Scientist: The target is a 4Fe-4S Wbl-type domain-containing protein from Rhodococcus.

Target sequence: MTARRSAPTVLPCSIDPQSWDIDEGSYRAGRDAQRECFQCPRLAACRAEVAKMIAAGDPPQSTIWAGVAYRHDGTAVATDRELRVYYSRVEGQRAIERGSAA

Starting nanobody, numbered sequentially along its chain: QVQLQESGGGLVQAGGSLRLSCAASRSTSPPVEENWYRQPPGMQRELVATISSNGIAYYADSVKGRFTISRDRARNTVYLQMNSLKPEDTGVYYCNALILRPGELVVNDYWGQGTQVTVSS

The predicted pose of the binder on its target:
């Protein structure tokens, strides 16, 4: 379900918040979350909120806000190539942890 | 580079109507979002209306029910129909487009130069 209806009361990020956490999800889930943000009627408001956070020296960390993925140090993942590299590392680390957890 | 040009501003009596237009130069990427902002005299620029890539609109509470944002993709033009205008609606109105270029995951903001709207009592 998309947030395209003229009066949506439930936002996609509130339904599946794990897809907005870039340390927990997959590349595909992250790209889908970004696309949902760009279709969201609250995008401009979310962008304004992020700008306030950044100006205060407290950028988003390890999450997607307003369609932009932020690393744990608060830097934006600006390109698709960088995002693929990021998720490759996250997925690889989880596989190592899974393999050693037995 | 995308250039935006607003038109349709002017002087109007309270209760009147104006229709603002924002024409975009040719772009290879359609905007992910298009917005109207306004800057009242002596105040900061504020969001007035939003239209998403899917056509869903959002309005500031102060204009809800009186203003309508719409888009004509064939003409690369966004409109703001402003009805029941009040002196408080006076300000410079700016259009804004958020464009995501191929391969990039952060949007680029594009702004027009603004058009003056003055609502007399």
């Amino acid at each position: 379900m998309t947030a395209r209806r003229s009066a949506p009361t439930v936002l996609p990020c509130s339904i599946d918040p794990q897809s907005w956490d870039i340390d927990e999800g997959s590349y595909r889930a992250g790209r889908d979350a970004q696309r949902e943000c760009f279709q969201c009627p609250r995008l401009a408001a979310c962008r304004a909120e992020v700008a306030k956070m950044i100006a205060a020296g407290d950028p988003p960390q390890s999450t997607i806000w307003a369609g932009v993925a932020y690393r744990h140090d608060g830097t934006a993942v600006a390109t698709d190539r960088e995002l693929r590299v990021y998720y490759s590392r996250v997925e690889g680390q989880r596989a190592i942890e899974r393999g050693s957890a037995a | 580079q995308v250039q935006l040009q607003e038109s349709g501003g002017g002087l109007v009596q309270a209760g009147g109507s104006l229709r603002l237009s924002c024409a975009a130069s040719r772009s290879t990427s359609p905007p992910v979002e298009e917005n109207w902002y306004r800057q009242p005299p002596g105040m900061q620029r504020e969001l007035v209306a939003t239209i998403s890539s899917n056509g869903i609109a959002y309005y500031a509470d102060s204009v809800k029910g009186r203003f309508t944002i719409s888009r004509d993709r064939a003409r690369n033009t966004v409109y703001l129909q402003m009805n029941s205008l009040k002196p408080e609606d006076t300000g410079v109105y700016y259009c804004n487009a958020l464009i995501l270029r191929p391969g990039e995951l952060v949007v680029n903001d594009y702004w027009g130069q603004g058009t003056q709207v003055t609502v007399s009592s």

Colleague: All structures here come from models, and the binding effects are predicted from those interfaces rather than measured.

Scientist: Round 1 makes Tyr58Leu in the binder's CDR2 and Leu105Gly in CDR3. Tyr58 rests on target Pro41. Leu105 lies against target Thr79, Asp80 and Leu83 and shares a backbone hydrogen bond with Ala78. What happens?

Colleague: Computed binding goes down, and the variant has no reliable placement. Losing an aromatic ring or stripping a side chain down to flexible glycine could each be responsible. The starting design remains the running best.

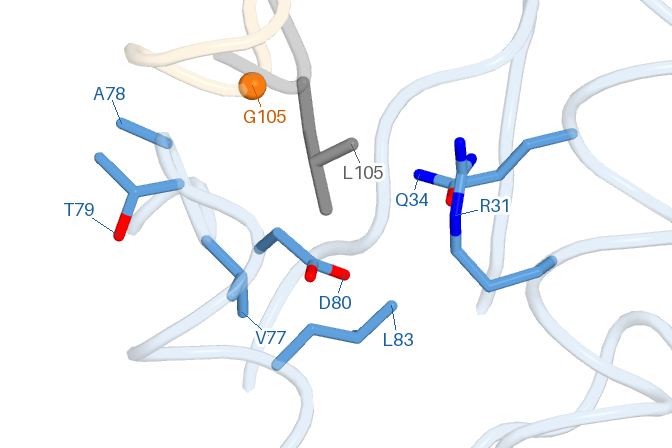
Leu105Gly is overlaid on the earlier pose near target Ala78, Thr79, Asp80 and Leu83, with the old side chain gray, the new residue orange and the target blue. Each close-up shows one of several predicted models, with close polar atoms joined by dashes; the text follows the consensus of the predictions, so the two can differ.

Scientist: Round 2 tries Leu98Gln in CDR3, where the leucine leans on target Arg47.

Colleague: This is predicted to be damaging, so it is dropped. The binding mode becomes uncertain. Arginine has a hydrocarbon stem beneath its charged tip, which probably suits leucine better than a polar amide.

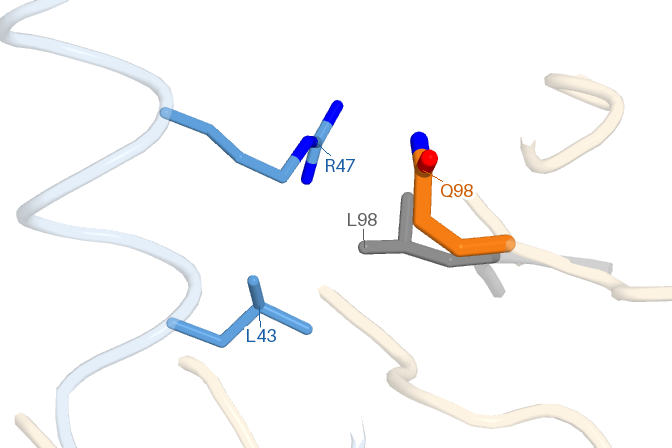
Leu98Gln is shown beside target Leu43 and Arg47.

Scientist: What about Glu33Asp with Leu105Gln in round 3? Glu33, in CDR1, touches target Leu43 and hydrogen-bonds to the Ala44 backbone, while Leu105 covers target Thr79, Asp80 and Leu83.

Colleague: Computed binding goes down, with no dependable pose, and neither mutation is kept. Aspartate may be too short for the hydrogen bond, or glutamine too polar for its site. The pair cannot tell us which.

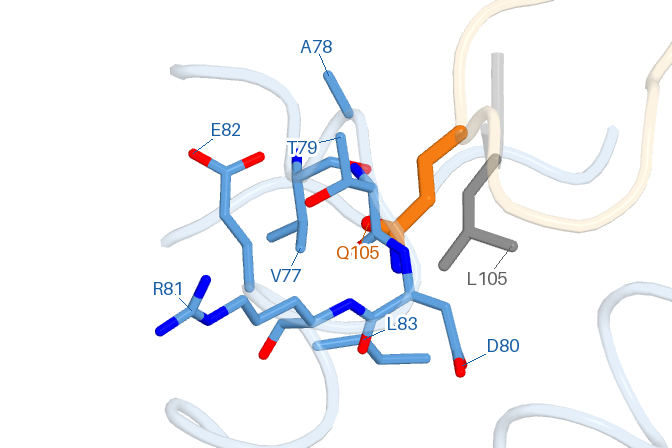
Leu105Gln is superimposed on the earlier pose near target Thr79, Asp80 and Leu83.

Scientist: Round 4 is Tyr58Trp, replacing the ring that sits on target Pro41.

Colleague: That is predicted to be advantageous, and it becomes the running best. Trp58 lies against target Arg42, and its broad indole plausibly offers the arginine a good surface. Contacts also appear elsewhere: binder Thr50 meets target Pro41, binder Leu98 reaches target Leu43, and binder Val107 reaches target Arg47. The whole nanobody may be settling a little differently.

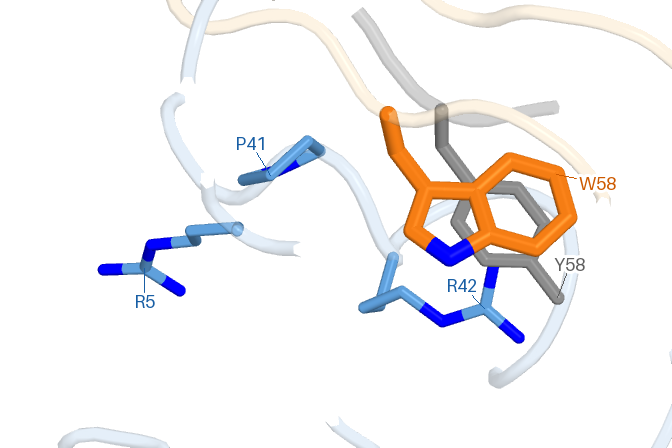
Tyr58Trp is shown with target Pro41 and Arg42.

Scientist: Round 5 combines Leu100Phe and Val107Leu in CDR3. Both original residues touch target Phe38, and Val107 also touches target Arg47.

Colleague: Computed binding goes up, and both mutations join the running best. The new residues keep the same partners, so larger hydrophobic side chains may simply fit around Phe38 more fully, though neither can be credited alone. The gain comes despite binder Gly103 losing its backbone hydrogen bond to target Asp80 and binder Leu105 leaving target Leu83.

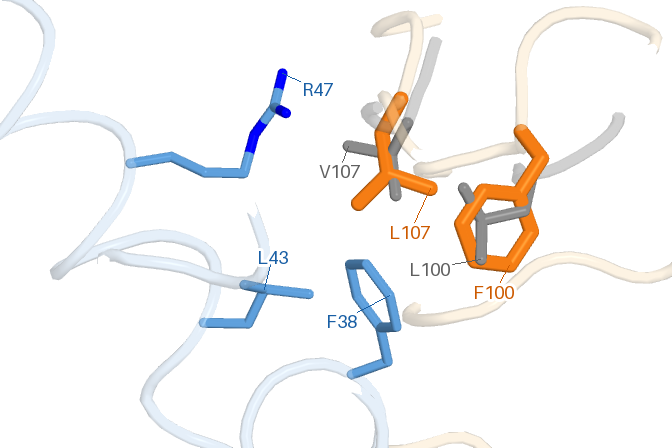
Leu100Phe and Val107Leu appear with target Phe38, Leu43 and Arg47.

Scientist: In round 6, Ile56Thr changes a CDR2 residue resting on target Pro41.

Colleague: Computed binding goes down sharply, and the running best stands. The model cannot place this variant with confidence. Threonine keeps the branched shape but is smaller and carries a hydroxyl, probably a poorer cover for proline's nonpolar ring.

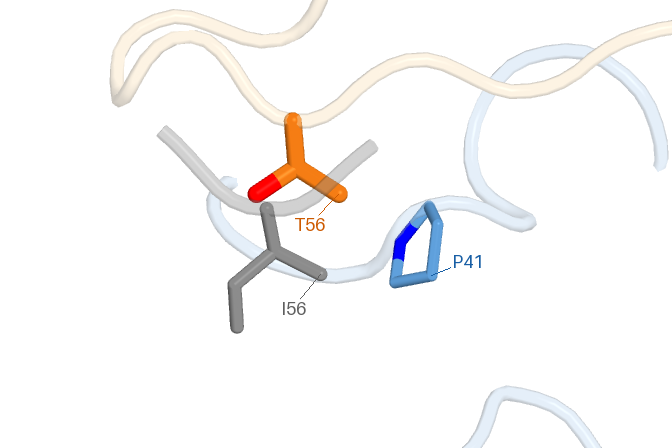
Ile56Thr is shown next to target Pro41.

Scientist: Round 7 pairs Ile56Tyr with Trp58Tyr. The old residues contact target Pro41 and Arg42, respectively.

Colleague: The pair is predicted to be very damaging and is discarded. No trustworthy pose emerges. Tyrosine might crowd position 56, but undoing the earlier gain at 58 could also account for the loss.

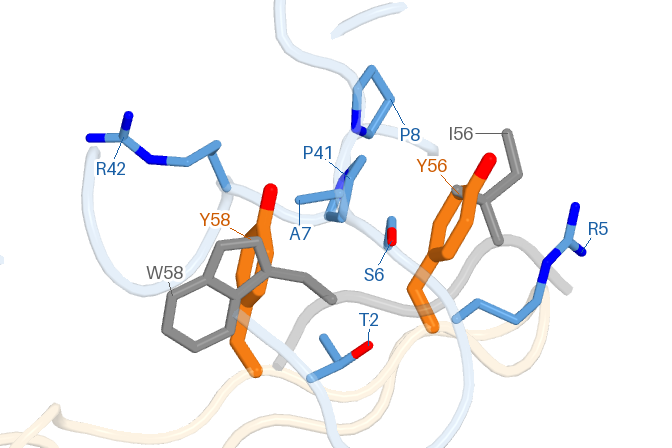
Ile56Tyr and Trp58Tyr are drawn with target residues including Pro41 and Arg42.

Scientist: And Glu104Ser in round 8? In the running best, this CDR3 glutamate lies against target Ala78.

Colleague: Computed binding goes down a long way, leaving the running best unchanged. The variant's position on the target is unclear, and that modest original contact doesn't explain so large a drop.

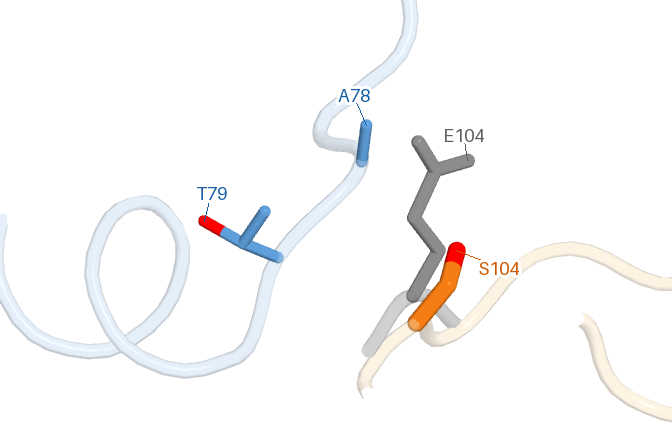
Glu104Ser is shown beside target Ala78 and Thr79.

Scientist: Round 9 brings Asn54Asp and Leu105Glu. Asn54, in CDR2, only grazes target Gln39. Leu105 now touches target Arg31, Thr79 and Asp80, and keeps its backbone bond to Ala78.

Colleague: Together they are predicted to be severely damaging, so neither stays. There is no convincing pose. A glutamate might pair with Arg31, but it would also bring negative charge close to Asp80 and give up leucine's hydrophobic surface. The mutation at 54 may contribute too.

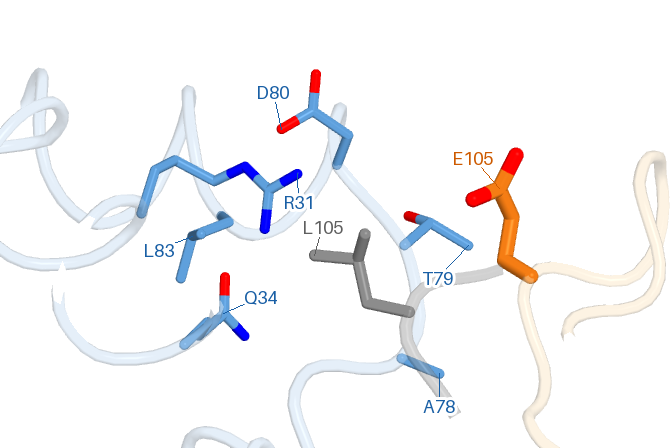
Leu105Glu is laid onto the earlier pose near target Arg31, Thr79 and Asp80.

Scientist: Round 10 applies Leu98Gln to the current running best, where the leucine touches both target Leu43 and Arg47.

Colleague: Computed binding goes down steeply, and leucine stays. Again the placement is unreliable. The same loss in two backgrounds supports the inference that this pocket prefers a nonpolar side chain.

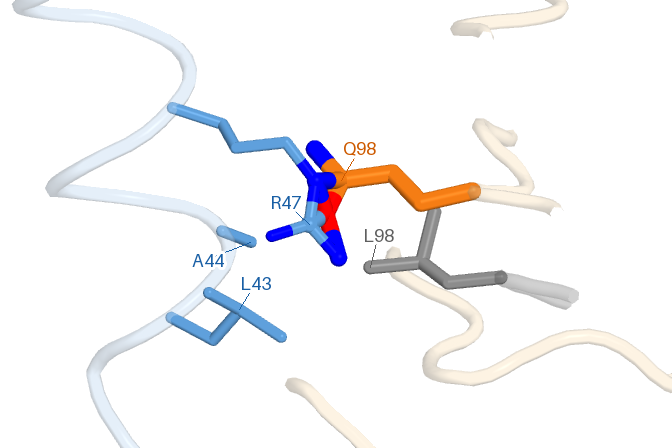
Leu98Gln appears with target Leu43, Ala44 and Arg47.

Scientist: Round 11 tests Leu105Phe, at the leucine nestled against target Arg31, Thr79 and Asp80.

Colleague: It is predicted to be highly damaging and is set aside. The model finds no clear binding mode. Hydrophobicity alone is apparently insufficient here, perhaps because a rigid ring fits badly or disturbs the backbone bond to target Ala78.

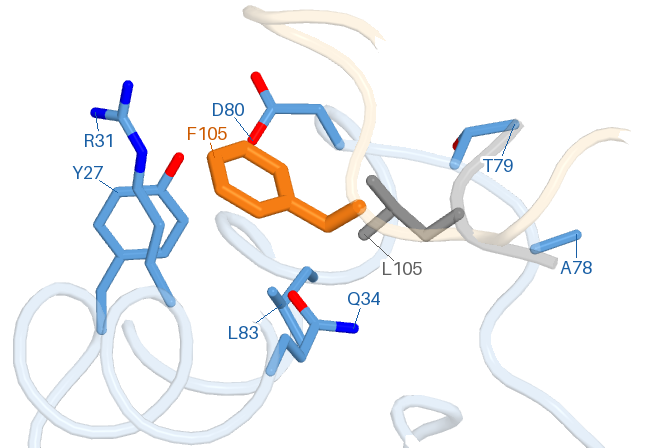
Leu105Phe is shown among target Arg31, Ala78, Thr79 and Asp80.

Scientist: How does Thr50Val fare in round 12? Thr50 is in CDR2, touching target Pro41.

Colleague: Computed binding goes down markedly, so threonine remains. No pose is well supported. Valine is nearly the same size, which suggests that the hydroxyl matters, but the contact with proline doesn't reveal why.

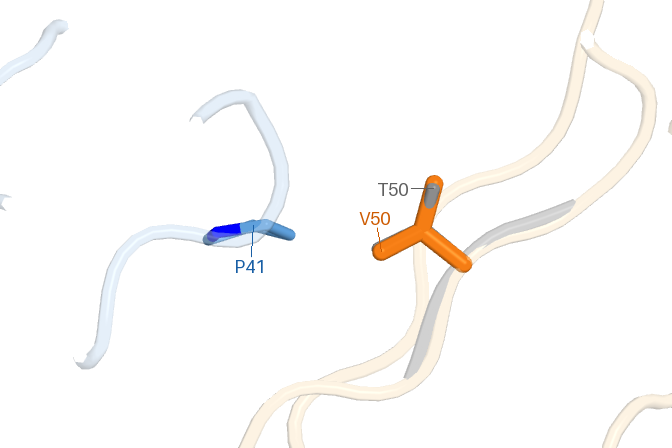
Thr50Val is overlaid on the earlier pose beside target Pro41.

Scientist: Round 13 makes Leu105Ser, again replacing the side chain that meets target Arg31, Thr79 and Asp80.

Colleague: This is predicted to be strongly damaging and isn't kept. The docking is uncertain. Serine could in principle make the same backbone bond, so leucine's side chain probably helps hold the loop there. With small, polar, charged and aromatic replacements all appearing in weaker predictions, its particular shape seems important.

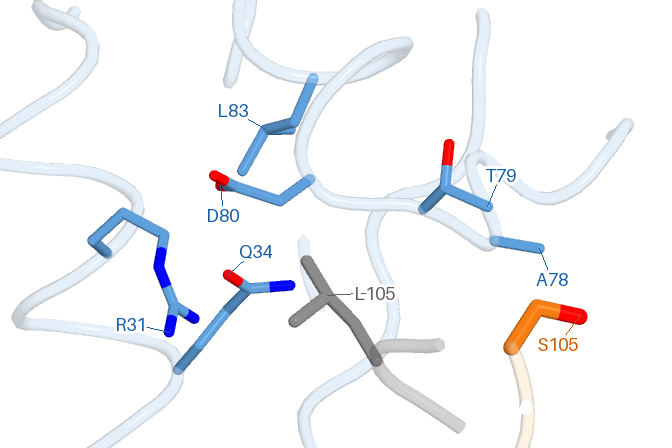
Leu105Ser is superimposed on the earlier pose near target Arg31, Thr79 and Asp80.

Scientist: Round 14 has Phe100Glu and Glu104Leu. Phe100 sits against target Phe38, and Glu104 against target Ala78.

Colleague: Computed binding goes down heavily, and the running best holds. Glu100 still touches Phe38, while Leu104 only brushes target Ala78 and Thr79. Binder Leu105 trades target Arg31 for side-chain contact with Ala78 and Leu83, and binder Val106 loses target Val68. A charge against Phe38's ring is a plausible cost, although either mutation could be shifting the loop.

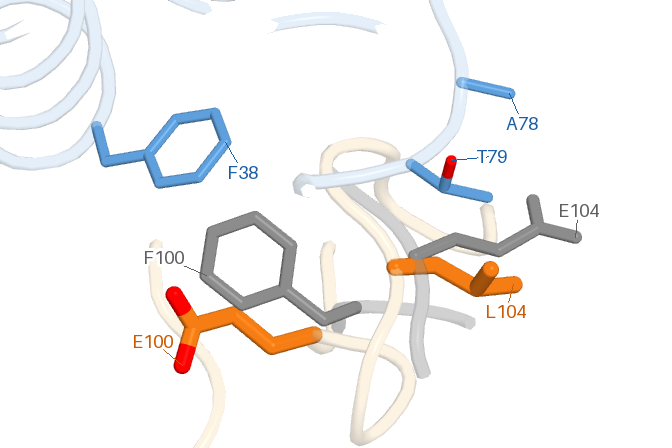
Phe100Glu and Glu104Leu are shown with target Phe38, Ala78 and Thr79.

Scientist: Round 15 is Trp58Tyr by itself, at the residue lying on target Arg42.

Colleague: The reversal is predicted to be very damaging, so tryptophan stays. The pose becomes doubtful, consistent with the larger ring helping to anchor this side. It also means round 7 says little about tyrosine at 56, since this mutation alone causes a large drop.

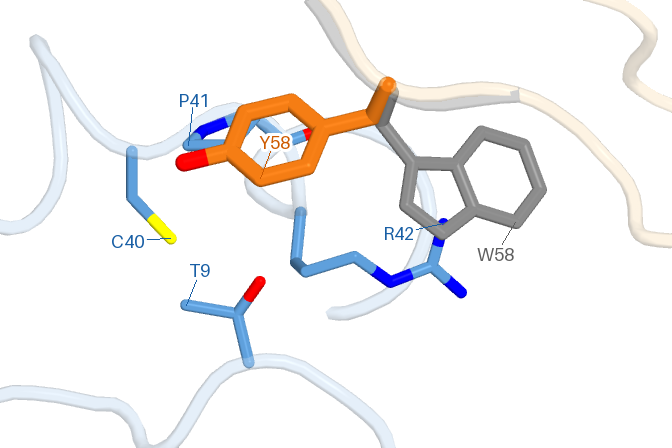
Trp58Tyr is laid onto the earlier pose near target Pro41 and Arg42.

Scientist: Round 16 joins Ser52Ile to Leu98Gln. Ser52, in CDR2, hydrogen-bonds to the backbone of target Gln39, and Leu98 contacts target Leu43 and Arg47.

Colleague: Computed binding goes down substantially, with no credible placement, and both are dropped. Isoleucine has no hydroxyl for that bond, but Leu98Gln already does heavy predicted damage alone, so the effect at 52 is unresolved.

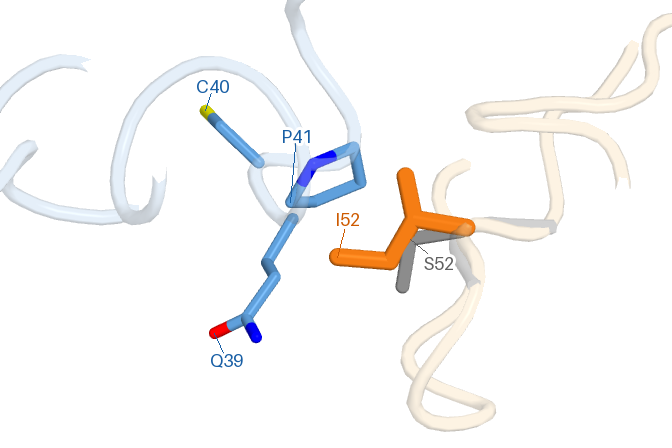
Ser52Ile is overlaid on the earlier pose beside target Gln39, Cys40 and Pro41.

Scientist: Round 17 combines Glu104Ser with Val106Leu in CDR3. Glu104 touches target Ala78, and Val106 touches target Val68 and Ala78.

Colleague: The combination is predicted to be advantageous and becomes the running best. Ser104 hydrogen-bonds to the backbone of target Ala78, Leu106 keeps both of valine's partners, and binder Leu105 loses target Arg31. Glu104Ser alone fared badly, so Leu106 makes the difference in that background, perhaps by filling the hydrophobic patch and seating the loop where serine can bond. Val106Leu by itself is untested.

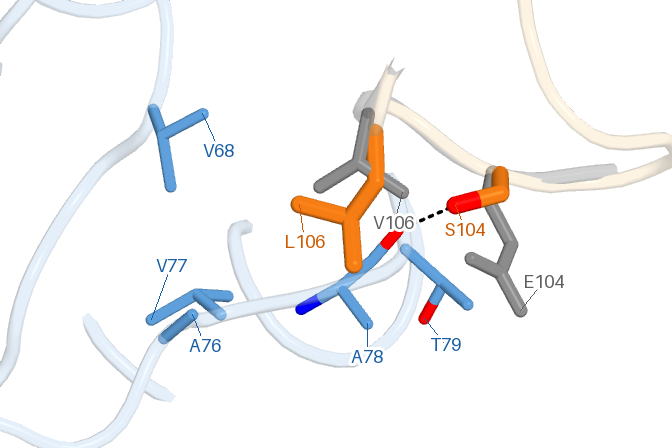
Glu104Ser and Val106Leu appear with target Val68, Ala78 and Thr79.

Scientist: Which design is best overall?

Colleague: The one from round 17, carrying Tyr58Trp, Leu100Phe, Glu104Ser, Val106Leu and Val107Leu. Its computed binding is far above the start's, though the modelled interface is only moderately confident.

Final sequence: QVQLQESGGGLVQAGGSLRLSCAASRSTSPPVEENWYRQPPGMQRELVATISSNGIAWYADSVKGRFTISRDRARNTVYLQMNSLKPEDTGVYYCNALIFRPGSLLLNDYWGQGTQVTVSS

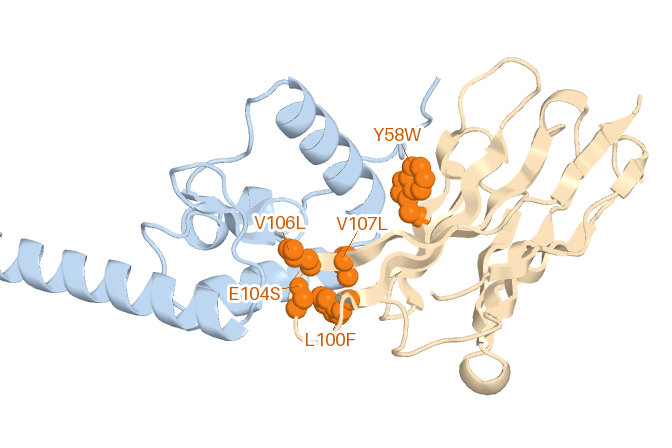
The final complex shows the target in pale blue and the binder in pale orange, with side chains that differ from the start as orange spheres.

Scientist: So what does this target want from a binder?

Colleague: The predictions favor well-fitted hydrophobic side chains. Target Phe38 is surrounded by binder Val32, Phe100 and Leu107, while target Leu43 and Arg47 take binder Leu98. Target Pro41 and Arg42 favor binder Thr50, Ile56 and the large ring of Trp58. Along target Ala78 to Asp80, binder Leu105 supplies packing and a backbone bond, with Ser104 favored alongside Leu106, which covers target Val68.

The modelled polar anchors are binder Glu33 to the target Ala44 backbone, binder Ser52 to the target Gln39 backbone, and a salt bridge from binder Asp109 to target Arg47, although none is tested in isolation.

In the binder, the predictions argue against polar replacements at 56 and 98, valine at 50, a smaller ring at 58, serine at 104 without leucine at 106, and probably a charge at 100. At 105 they favor leucine over every alternative tried, whether smaller or larger.